Side-chain changes in a nanobody against a bacterial target

The target is the bacterial organic solvent tolerance-like N-terminal domain-containing protein.

Target sequence: MESLLRNFLIFTSIFIYFNDQLLANESISFDTNINAPLEVDADKMFIDKIALQGGLSGSVSINQGPLNFRADQMEFTFTNNASMPLIKNLYASNGVVISNQDMTATGNNASYSVNNNEIILLGSVTVVNNYTTLRGDKLLIDLETGAINFIADDNQNKRVKGVLMQSEKKDE

Starting nanobody, numbered sequentially rather than by an antibody scheme: EVQLVESGGGLVQPGRSLTLSCAASGFTYPPRNMGWYRQAPGKQRELVAAIILGEIKYADSVKGRFTISRDNAKNSIYLQMNSLRPEDTALYYCAAFDLDDVKQYWGQGTQVTVSS

Here is the predicted structure of the unmutated complex.
């Protein structure tokens, strides 16, 4: 009796784990690591320690694990943490590109909320990977899961449009 | 040219109210981040209230007494200062962050004096 129940629990656990892996592998998502530090590169930087804000310009690039975040200009807020200030909110403008090895999203501006673990990309948004091209006005990226949610602007009755490639054919 | 023009300062008795105004002009795009700072004689400049990336921040010493607001059409911010105390005596500055220059611009300041 006990051995049957134990085997049942083990089998159930394997099934649940297997299901989660299949769903993750089949979704369109960004590979992310929210615990990685933000590494910044830019031509100019300004820090206002009084209001805990700052700005960056000139080919701005931020790396966080596998994620690269680029724009012409960025502004941010940071924590009042005495030993190491951490970025709280970031806004990027002009020529925004968000990418990893497999996927690239582009738009006019973006915001990153650390507390919400999300990036919102706005304005002529395009997402491209090996098999898919999507276009719209607003993209929400969940940085905890890497999932994307592509939204048209309701105010202008715009629609999400895309091309989904049938990739398969296997031979060389 | 970029300009920030403060107004509304003056001499008032403790417990009274004042409203400060700041009009911004000359920016290529309206600044998203604007705020009020103050500096008393012999002290460092400190934040009073700001709107930064859509969020409002207040110094602890003014929470519940001061309210910042913004009129985007007039490109202006306001500071409603209630229950004024002698410790609020300072030169109050408006500031706006210009992302194009990556630079904070400052007004010339308006004096607030709270004295009986």
């Amino acid at each position: 009796m006990e051995s049957l129940l134990r085997n049942f629990l083990i089998f159930t656990s394997i099934f649940i784990y297997f299901n989660d892996q299949l769903l993750a592998n089949e979704s369109i998502s960004f590979d992310t690591n929210i615990n990685a530090p933000l590494e910044v590169d830019a031509d100019k930087m300004f820090i206002d320690k009084i209001a805990l804000q700052g700005g960056l310009s000139g080919s701005v690039s931020i790396n966080q694990g596998p994620l690269n975040f680029r724009a012409d200009q960025m502004e941010f807020t940071f924590t009042n943490n005495a030993s190491m200030p951490l970025i709280k909110n970031l806004y990027a403008s002009n020529g925004v590109v968000i990418s990893n090895q497999d996927m690239t999203a582009t738009g006019n501006n973006a915001s990153y909320s650390v507390n919400n673990n999300e990036i919102i990309l706005l304005g002529s948004v395009t997402v491209v990977n090996n098999y898919t091209t999507l276009r719209g006005d607003k993209l929400l990226i969940d940085l905890e899961t890497g999932a994307i949610n592509f939204i048209a602007d309701d105010n202008q009755n715009k629609r999400v449009k895309g091309v989904l490639m049938q990739s398969e054919k296997k031979d060389e | 040219e970029v300009q920030l023009v403060e107004s509304g300062g003056g001499l008032v008795q403790p417990g009274r109210s004042l409203t400060l105004s700041c009009a911004a002009s000359g920016f290529t795009y309206p600044p998203r981040n604007m705020g009020w700072y103050r500096q008393a004689p012999g002290k460092q400049r400190e934040l009073v209230a700001a709107i930064i990336l859509g969020e409002i921040k207040y110094a602890d010493s003014v929470k519940g007494r001061f309210t910042i607001s913004r009129d985007n059409a007039k490109n202006s911010i306001y500071l409603q200062m209630n229950s004024l105390r002698p410790e609020d005596t300072a030169l109050y500055y408006c500031a706006a962050f210009d992302l194009d220059d990556v630079k904070q611009y400052w007004g010339q300041g308006t004096q607030v004096t709270v004295s009986s």

All structures and binding effects described here are computed, and none has been measured experimentally.

Step 1. What does L53G, which removes a side chain from the nanobody's CDR2, do to the starting design?

Result: The variant is predicted to bind about as well. Leu53 rests against target Glu75, Phe76, Thr77 and Asn89, whereas glycine only grazes Glu75. Binder Leu99 gains a contact with target Met74, which may offset the loss. The starting design remains the baseline, the best design so far.

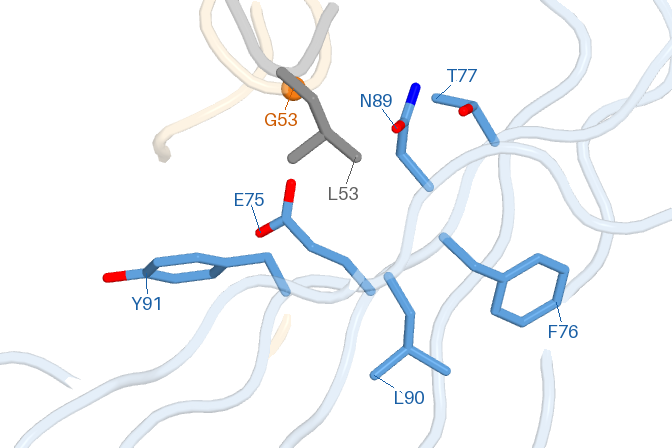
L53G is shown with target Glu75, Phe76, Thr77 and Asn89, with the old side chain in gray, the new residue in orange and the target's residues in blue. Here and below, any dashes link polar atoms that lie close in one sampled model; the text follows the consensus of the predictions, so the two can differ.

Step 2. How does I52R, which adds a positive charge to CDR2, fare?

Result: It underperforms the baseline by a wide margin in silico and is dropped. Ile52 sits against target Ala51, Gln53 and Thr77, but with arginine the nanobody cannot be placed reliably. A long, charged side chain may not fit where a compact hydrophobic one does.

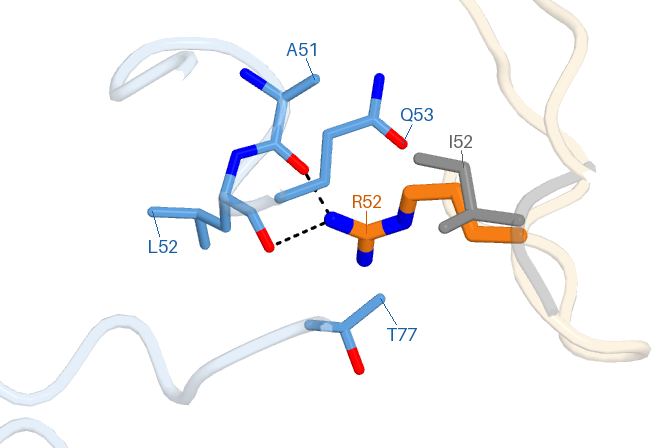
I52R is shown with target Ala51, Leu52, Gln53 and Thr77.

Step 3. What happens with R32Y in CDR1?

Result: The variant is predicted to bind far worse, so Arg32 stays. The arginine forms a salt bridge with target Glu75 and leans on target Tyr91. The tyrosine variant has no dependable binding geometry, plausibly because a neutral ring cannot replace the charge pair.

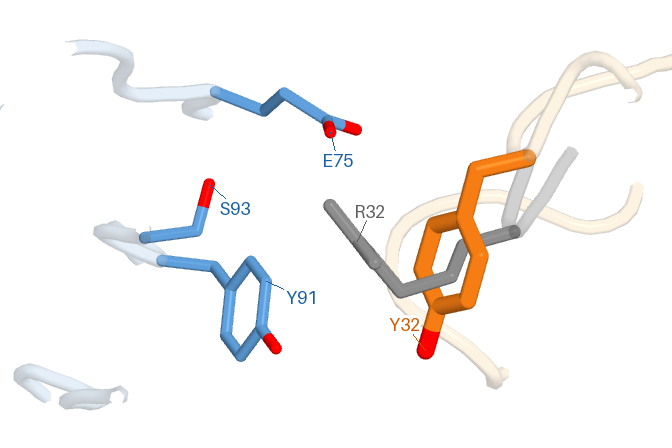
R32Y is shown with target Glu75, Tyr91 and Ser93.

Step 4. What is the effect of E55L, which trades an acid for a hydrophobic residue in CDR2?

Result: It underperforms heavily in silico and is set aside. Binder Glu55 only brushes target Asn89, yet the leucine variant's placement is uncertain. So faint a contact does not explain so large a loss.

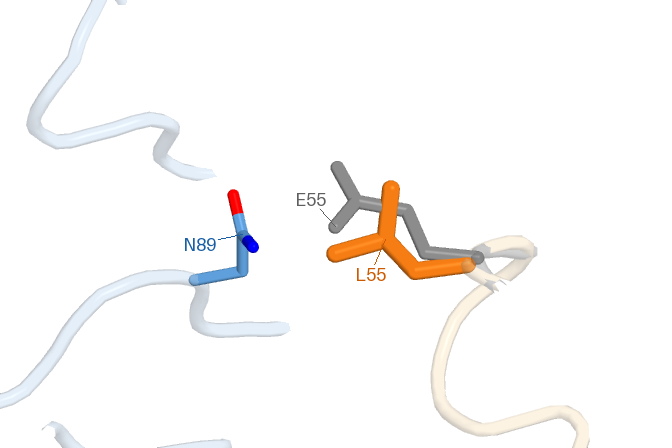
E55L is shown near target Asn89, with the variant laid onto the earlier design's pose.

Step 5. How does I52M, which keeps this CDR2 position hydrophobic, compare?

Result: It is predicted to bind far worse, and Ile52 is retained. No trustworthy complex emerges to compare with isoleucine's contacts at target Ala51, Gln53 and Thr77. Methionine and arginine are both longer and more flexible than isoleucine, which suggests that shape matters here and hydrophobicity alone is insufficient.

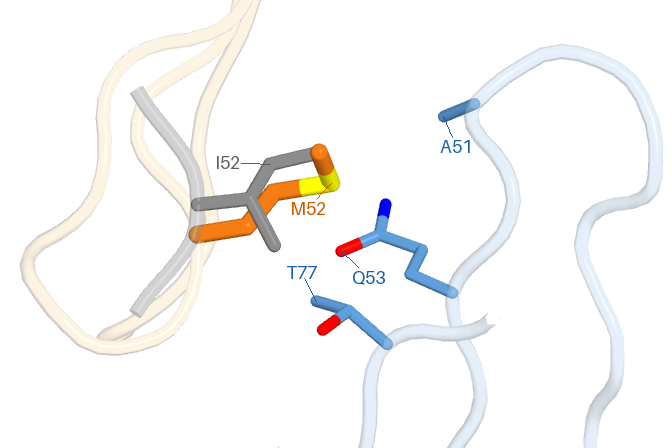
I52M is shown with target Ala51, Gln53 and Thr77.

Step 6. What comes of shortening a CDR3 side chain with V102A?

Result: The variant outperforms the baseline in silico and replaces it. Val102 lies against target Met45, Phe46, Gly55 and Ser57, while alanine meets target Lys44. Binder Asn33 also loses its hydrogen bond to target Gln53. The gain comes despite reduced contact, so the smaller residue may let the loop sit more comfortably against these strands.

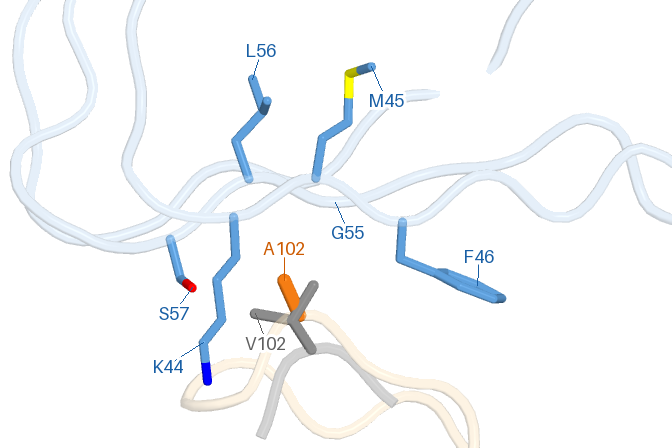
V102A is shown with target Lys44, Met45, Phe46, Gly55 and Ser57.

Step 7. What does L99G do in the same loop?

Result: It is predicted to bind better and is carried forward with V102A. Leu99 presses against target Gln73 and Glu75, whereas glycine only skims those residues, Leu56 and Ser57. Leucine may be a poor match for this polar patch, or glycine may allow a more favorable backbone turn.

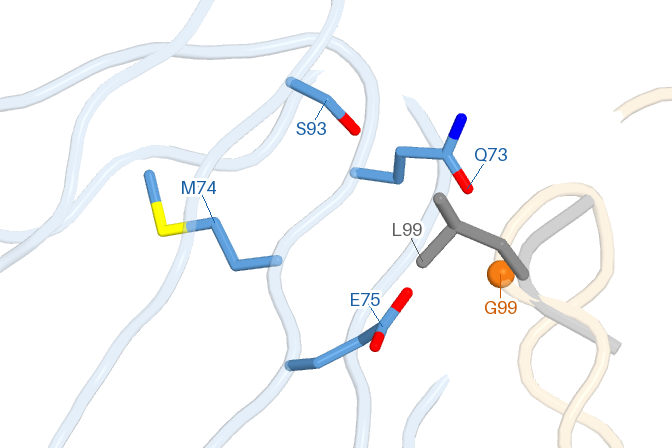
L99G is shown with target Gln73, Met74, Glu75 and Ser93.

Step 8. How does the design respond to N33Y in CDR1?

Result: It underperforms sharply in silico, and the baseline stands. Asn33 donates a hydrogen bond to target Glu75, and with tyrosine no reliable arrangement of the complex is found. The ring is probably too large for a site that accommodates a short amide.

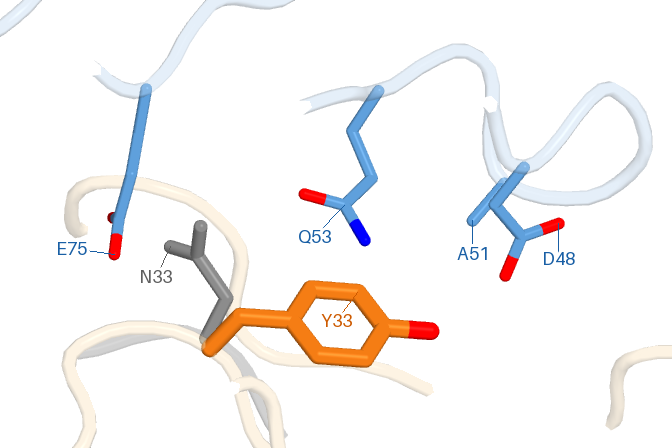
N33Y is shown with target Asp48, Ala51, Gln53 and Glu75.

Step 9. What if G99D places an acid in CDR3?

Result: The variant is predicted to bind far worse, so Gly99 is kept. The nanobody adopts a different pose, with Asp99 against target Lys44 instead of near Leu56, Ser57, Gln73 and Glu75. Repulsion from target Glu75, or the loss of glycine's flexibility, could disfavor the earlier arrangement.

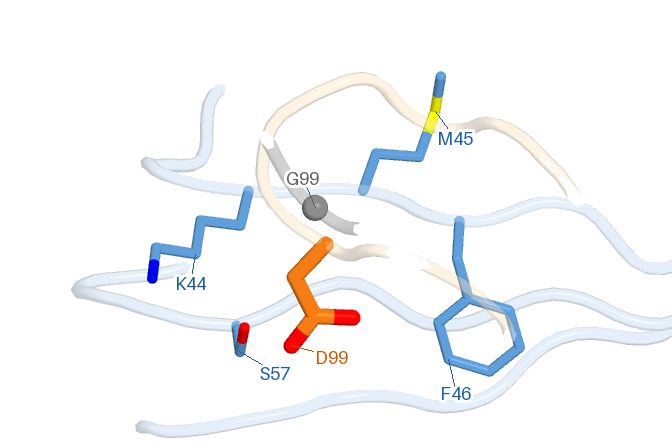
G99D is shown with target Lys44, Met45, Phe46 and Ser57, with the old binder laid onto the new pose.

Step 10. Where does Y29R in CDR1 leave the design?

Result: It performs on a par with the baseline in silico and is not adopted. Tyrosine and arginine both make only glancing contact with target Gln73 and Asn94, as expected of a position at the rim. Binder Asn33 regains its hydrogen bond to target Gln53, without evident benefit.

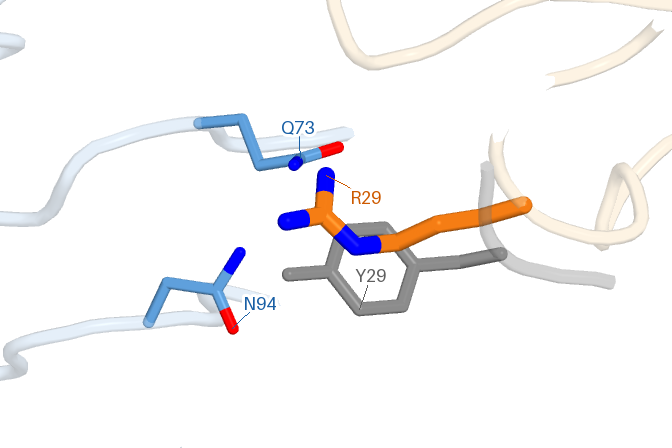
Y29R is shown with target Gln73 and Asn94.

Step 11. What follows when D101S removes a negative charge from CDR3?

Result: Predicted binding is essentially unchanged, and Asp101 stays. Either side chain only just reaches target Lys44 and Ser57, so the acid seems to gain little from the nearby lysine. Binder Ala102 loses a contact with target Leu56 at no clear cost.

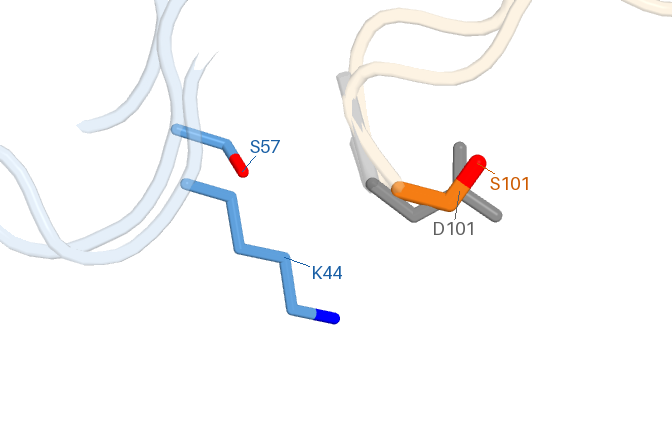
D101S is shown with target Lys44 and Ser57.

Step 12. How does D101N, which turns that acid into an amide, perform?

Result: It roughly matches the baseline in silico and is not carried forward. Asparagine keeps the same marginal contact with target Lys44 and Ser57, and binder Asn33 picks up a hydrogen bond to target Gln53. Position 101 appears to accept small polar residues with or without the charge.

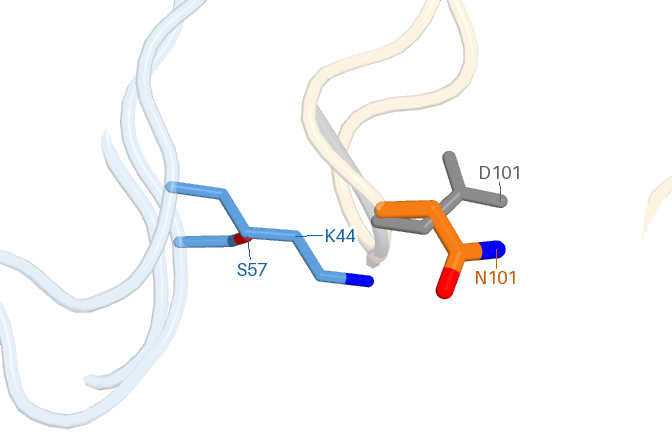
D101N is shown with target Lys44 and Ser57.

Step 13. What happens when F97V removes an aromatic ring from CDR3?

Result: The variant is predicted to bind better and becomes the baseline. Phe97 contacts target Phe46, Gly55 and Glu75, while valine keeps only the hydrophobic contact with Phe46. Elsewhere, binder Asp100 gains a backbone hydrogen bond to target Ser57, and binder Ala102 and Gln104 settle against target Met45 and Asp48, respectively. The ring may have been holding the rest of the loop away from the surface.

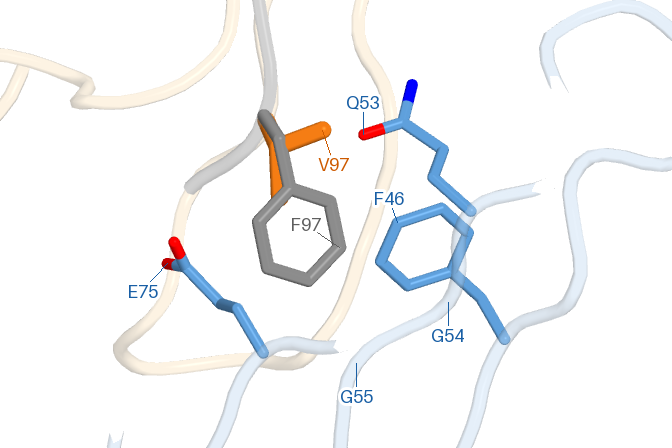
F97V is shown with target Phe46, Gln53, Gly55 and Glu75.

Step 14. What is the effect of Q104Y near the end of CDR3?

Result: It greatly underperforms in silico and is discarded. Like glutamine, tyrosine contacts target Phe46 and Asp48 and hydrogen-bonds to Asp48, and it adds a bond to target Gln53. Binder Ile52 also gains contact with target Ala51. In the binder's framework, however, Tyr37 loses its packing against target Asp48 and Ala51, and Arg45 loses target Ile50. The larger ring may make its local gains at the expense of the framework's fit.

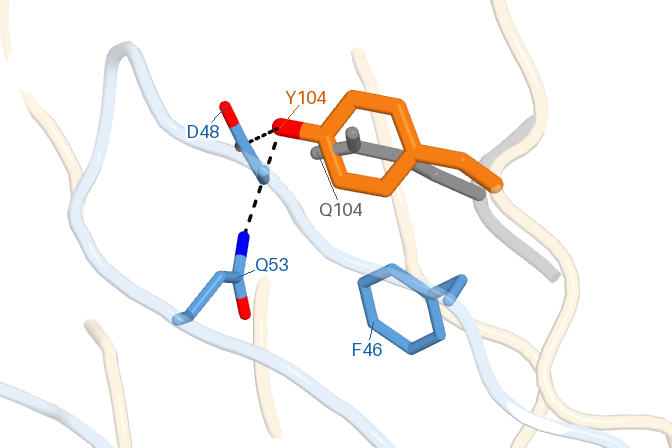
Q104Y is shown with target Phe46, Asp48 and Gln53.

Step 15. How does R32F in CDR1 fare?

Result: It is predicted to bind far worse, and Arg32 remains. In this baseline the arginine pairs with target Glu75, lies against Tyr91 and hydrogen-bonds to Ser93. The phenylalanine variant cannot be positioned with confidence. Together with R32Y, this suggests that an aromatic ring is no substitute for arginine's charge and hydrogen bonding.

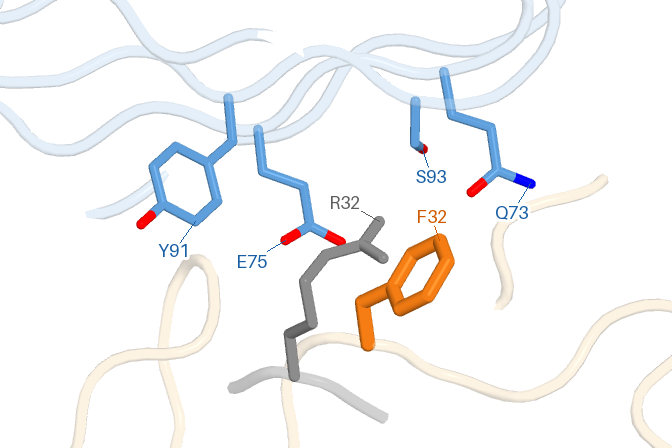
R32F is shown with target Gln73, Glu75, Tyr91 and Ser93.

Step 16. What does the hydrophobic substitution D100I do in CDR3?

Result: It comes out about level in silico, so the baseline keeps Asp100. Aspartate makes backbone hydrogen bonds to target Ser57 and Gln73, plus a side-chain bond to Gln73. Isoleucine retains only the backbone bond to Ser57, which suggests that the bonds to Gln73 are dispensable.

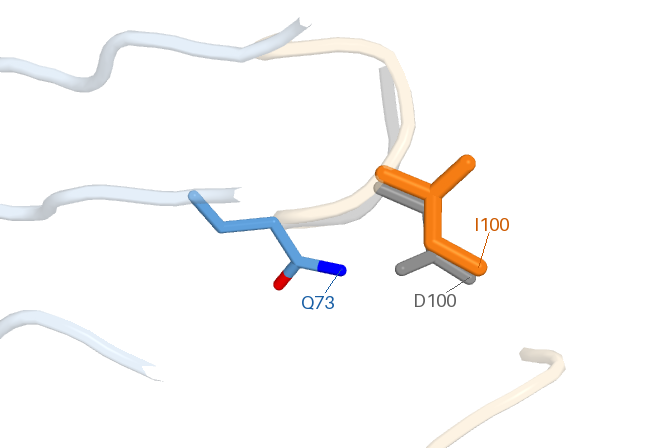
D100I is shown with target Gln73.

Step 17. How does A102V, which restores the starting residue, behave in the altered CDR3?

Result: It underperforms the baseline in silico, and Ala102 is kept. Valine adds target Phe46, Gly55 and Ser57 to alanine's contacts with Lys44, Met45 and Leu56. Meanwhile binder Asp100 loses its backbone bond to target Ser57, and binder Tyr37 and Ile52 lose packing against target Asp48 and Thr77, respectively. In agreement with step 6, extra bulk here seems to disturb the wider fit.

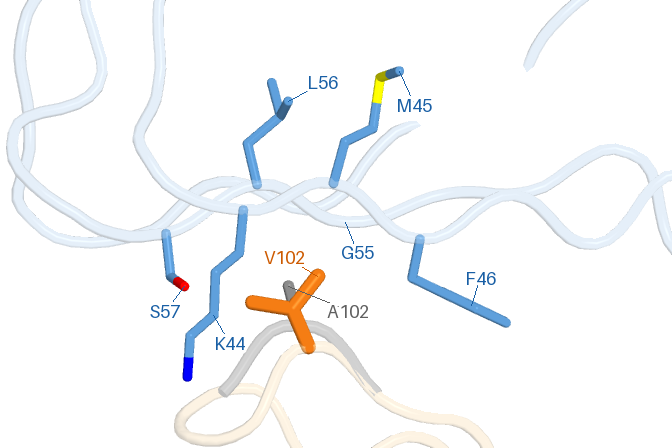
A102V is shown with target Lys44, Met45, Phe46, Gly55, Leu56 and Ser57.

Step 18. What comes of L53V in CDR2?

Result: The variant is predicted to bind worse, so Leu53 stays. Valine keeps leucine's contacts with target Glu75, Phe76, Thr77, Asn89 and Leu90 but no longer reaches Tyr91. Lost reach is an incomplete explanation, since glycine is tolerated in the starting design. Valine's branching next to the backbone may be awkward, or the position may matter more in this baseline.

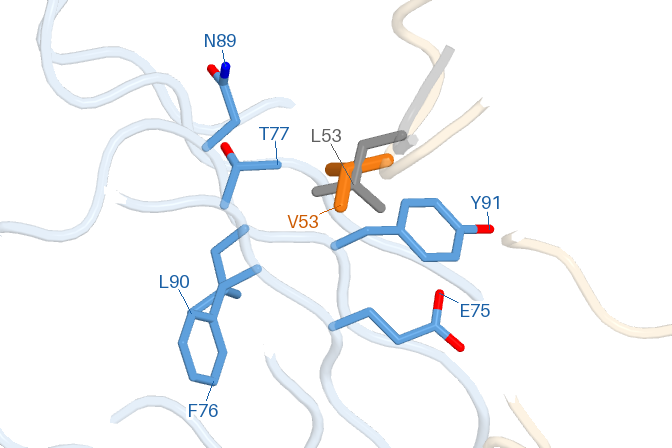
L53V is shown with target Glu75, Phe76, Thr77, Asn89, Leu90 and Tyr91.

The best design overall is the baseline from step 13. It carries F97V, L99G and V102A and is predicted to bind far better than the start, with a confidently modelled interface.

Final sequence: EVQLVESGGGLVQPGRSLTLSCAASGFTYPPRNMGWYRQAPGKQRELVAAIILGEIKYADSVKGRFTISRDNAKNSIYLQMNSLRPEDTALYYCAAVDGDDAKQYWGQGTQVTVSS

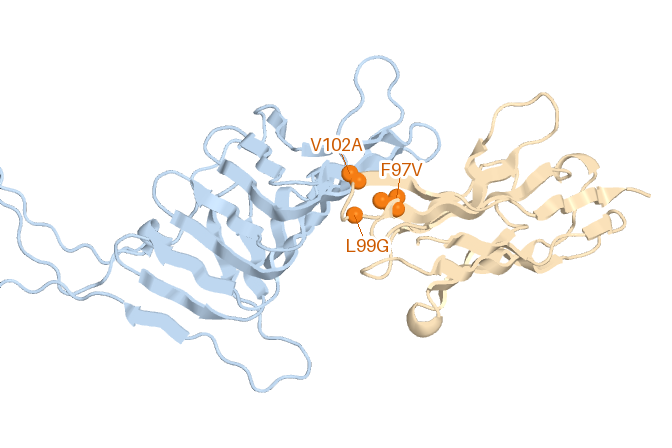
The whole final complex is shown with the target in pale blue, the binder in pale orange and the side chains that differ from the start as orange spheres.

What does this target want from a binder?

The predictions favor polar partners for target Glu75: a salt bridge from binder Arg32 and a hydrogen bond from the short amide of Asn33. In CDR2 they favor compact, branched Ile52 against target Gln53 and Thr77, and leucine over valine at position 53. They also prefer Glu55 to leucine, for reasons the contacts do not reveal. Around target Phe46, Asp48, Ile50 and Ala51, the modelled interface rests on binder Gln104 and Lys57 and on framework Tyr37, Arg45 and Leu47, although of these only Gln104 is tested by substitution.

In CDR3 the predictions favor small residues facing the target's strands: valine at 97 against target Phe46, glycine at 99 and alanine at 102. Binder positions 29, 100 and 101 tolerate the substitutions tried. The predictions argue against aromatic rings at 32, 33 and 104, long flexible side chains at 52, an acid at 99, and added CDR3 bulk that makes more local contact while loosening the rest of the interface.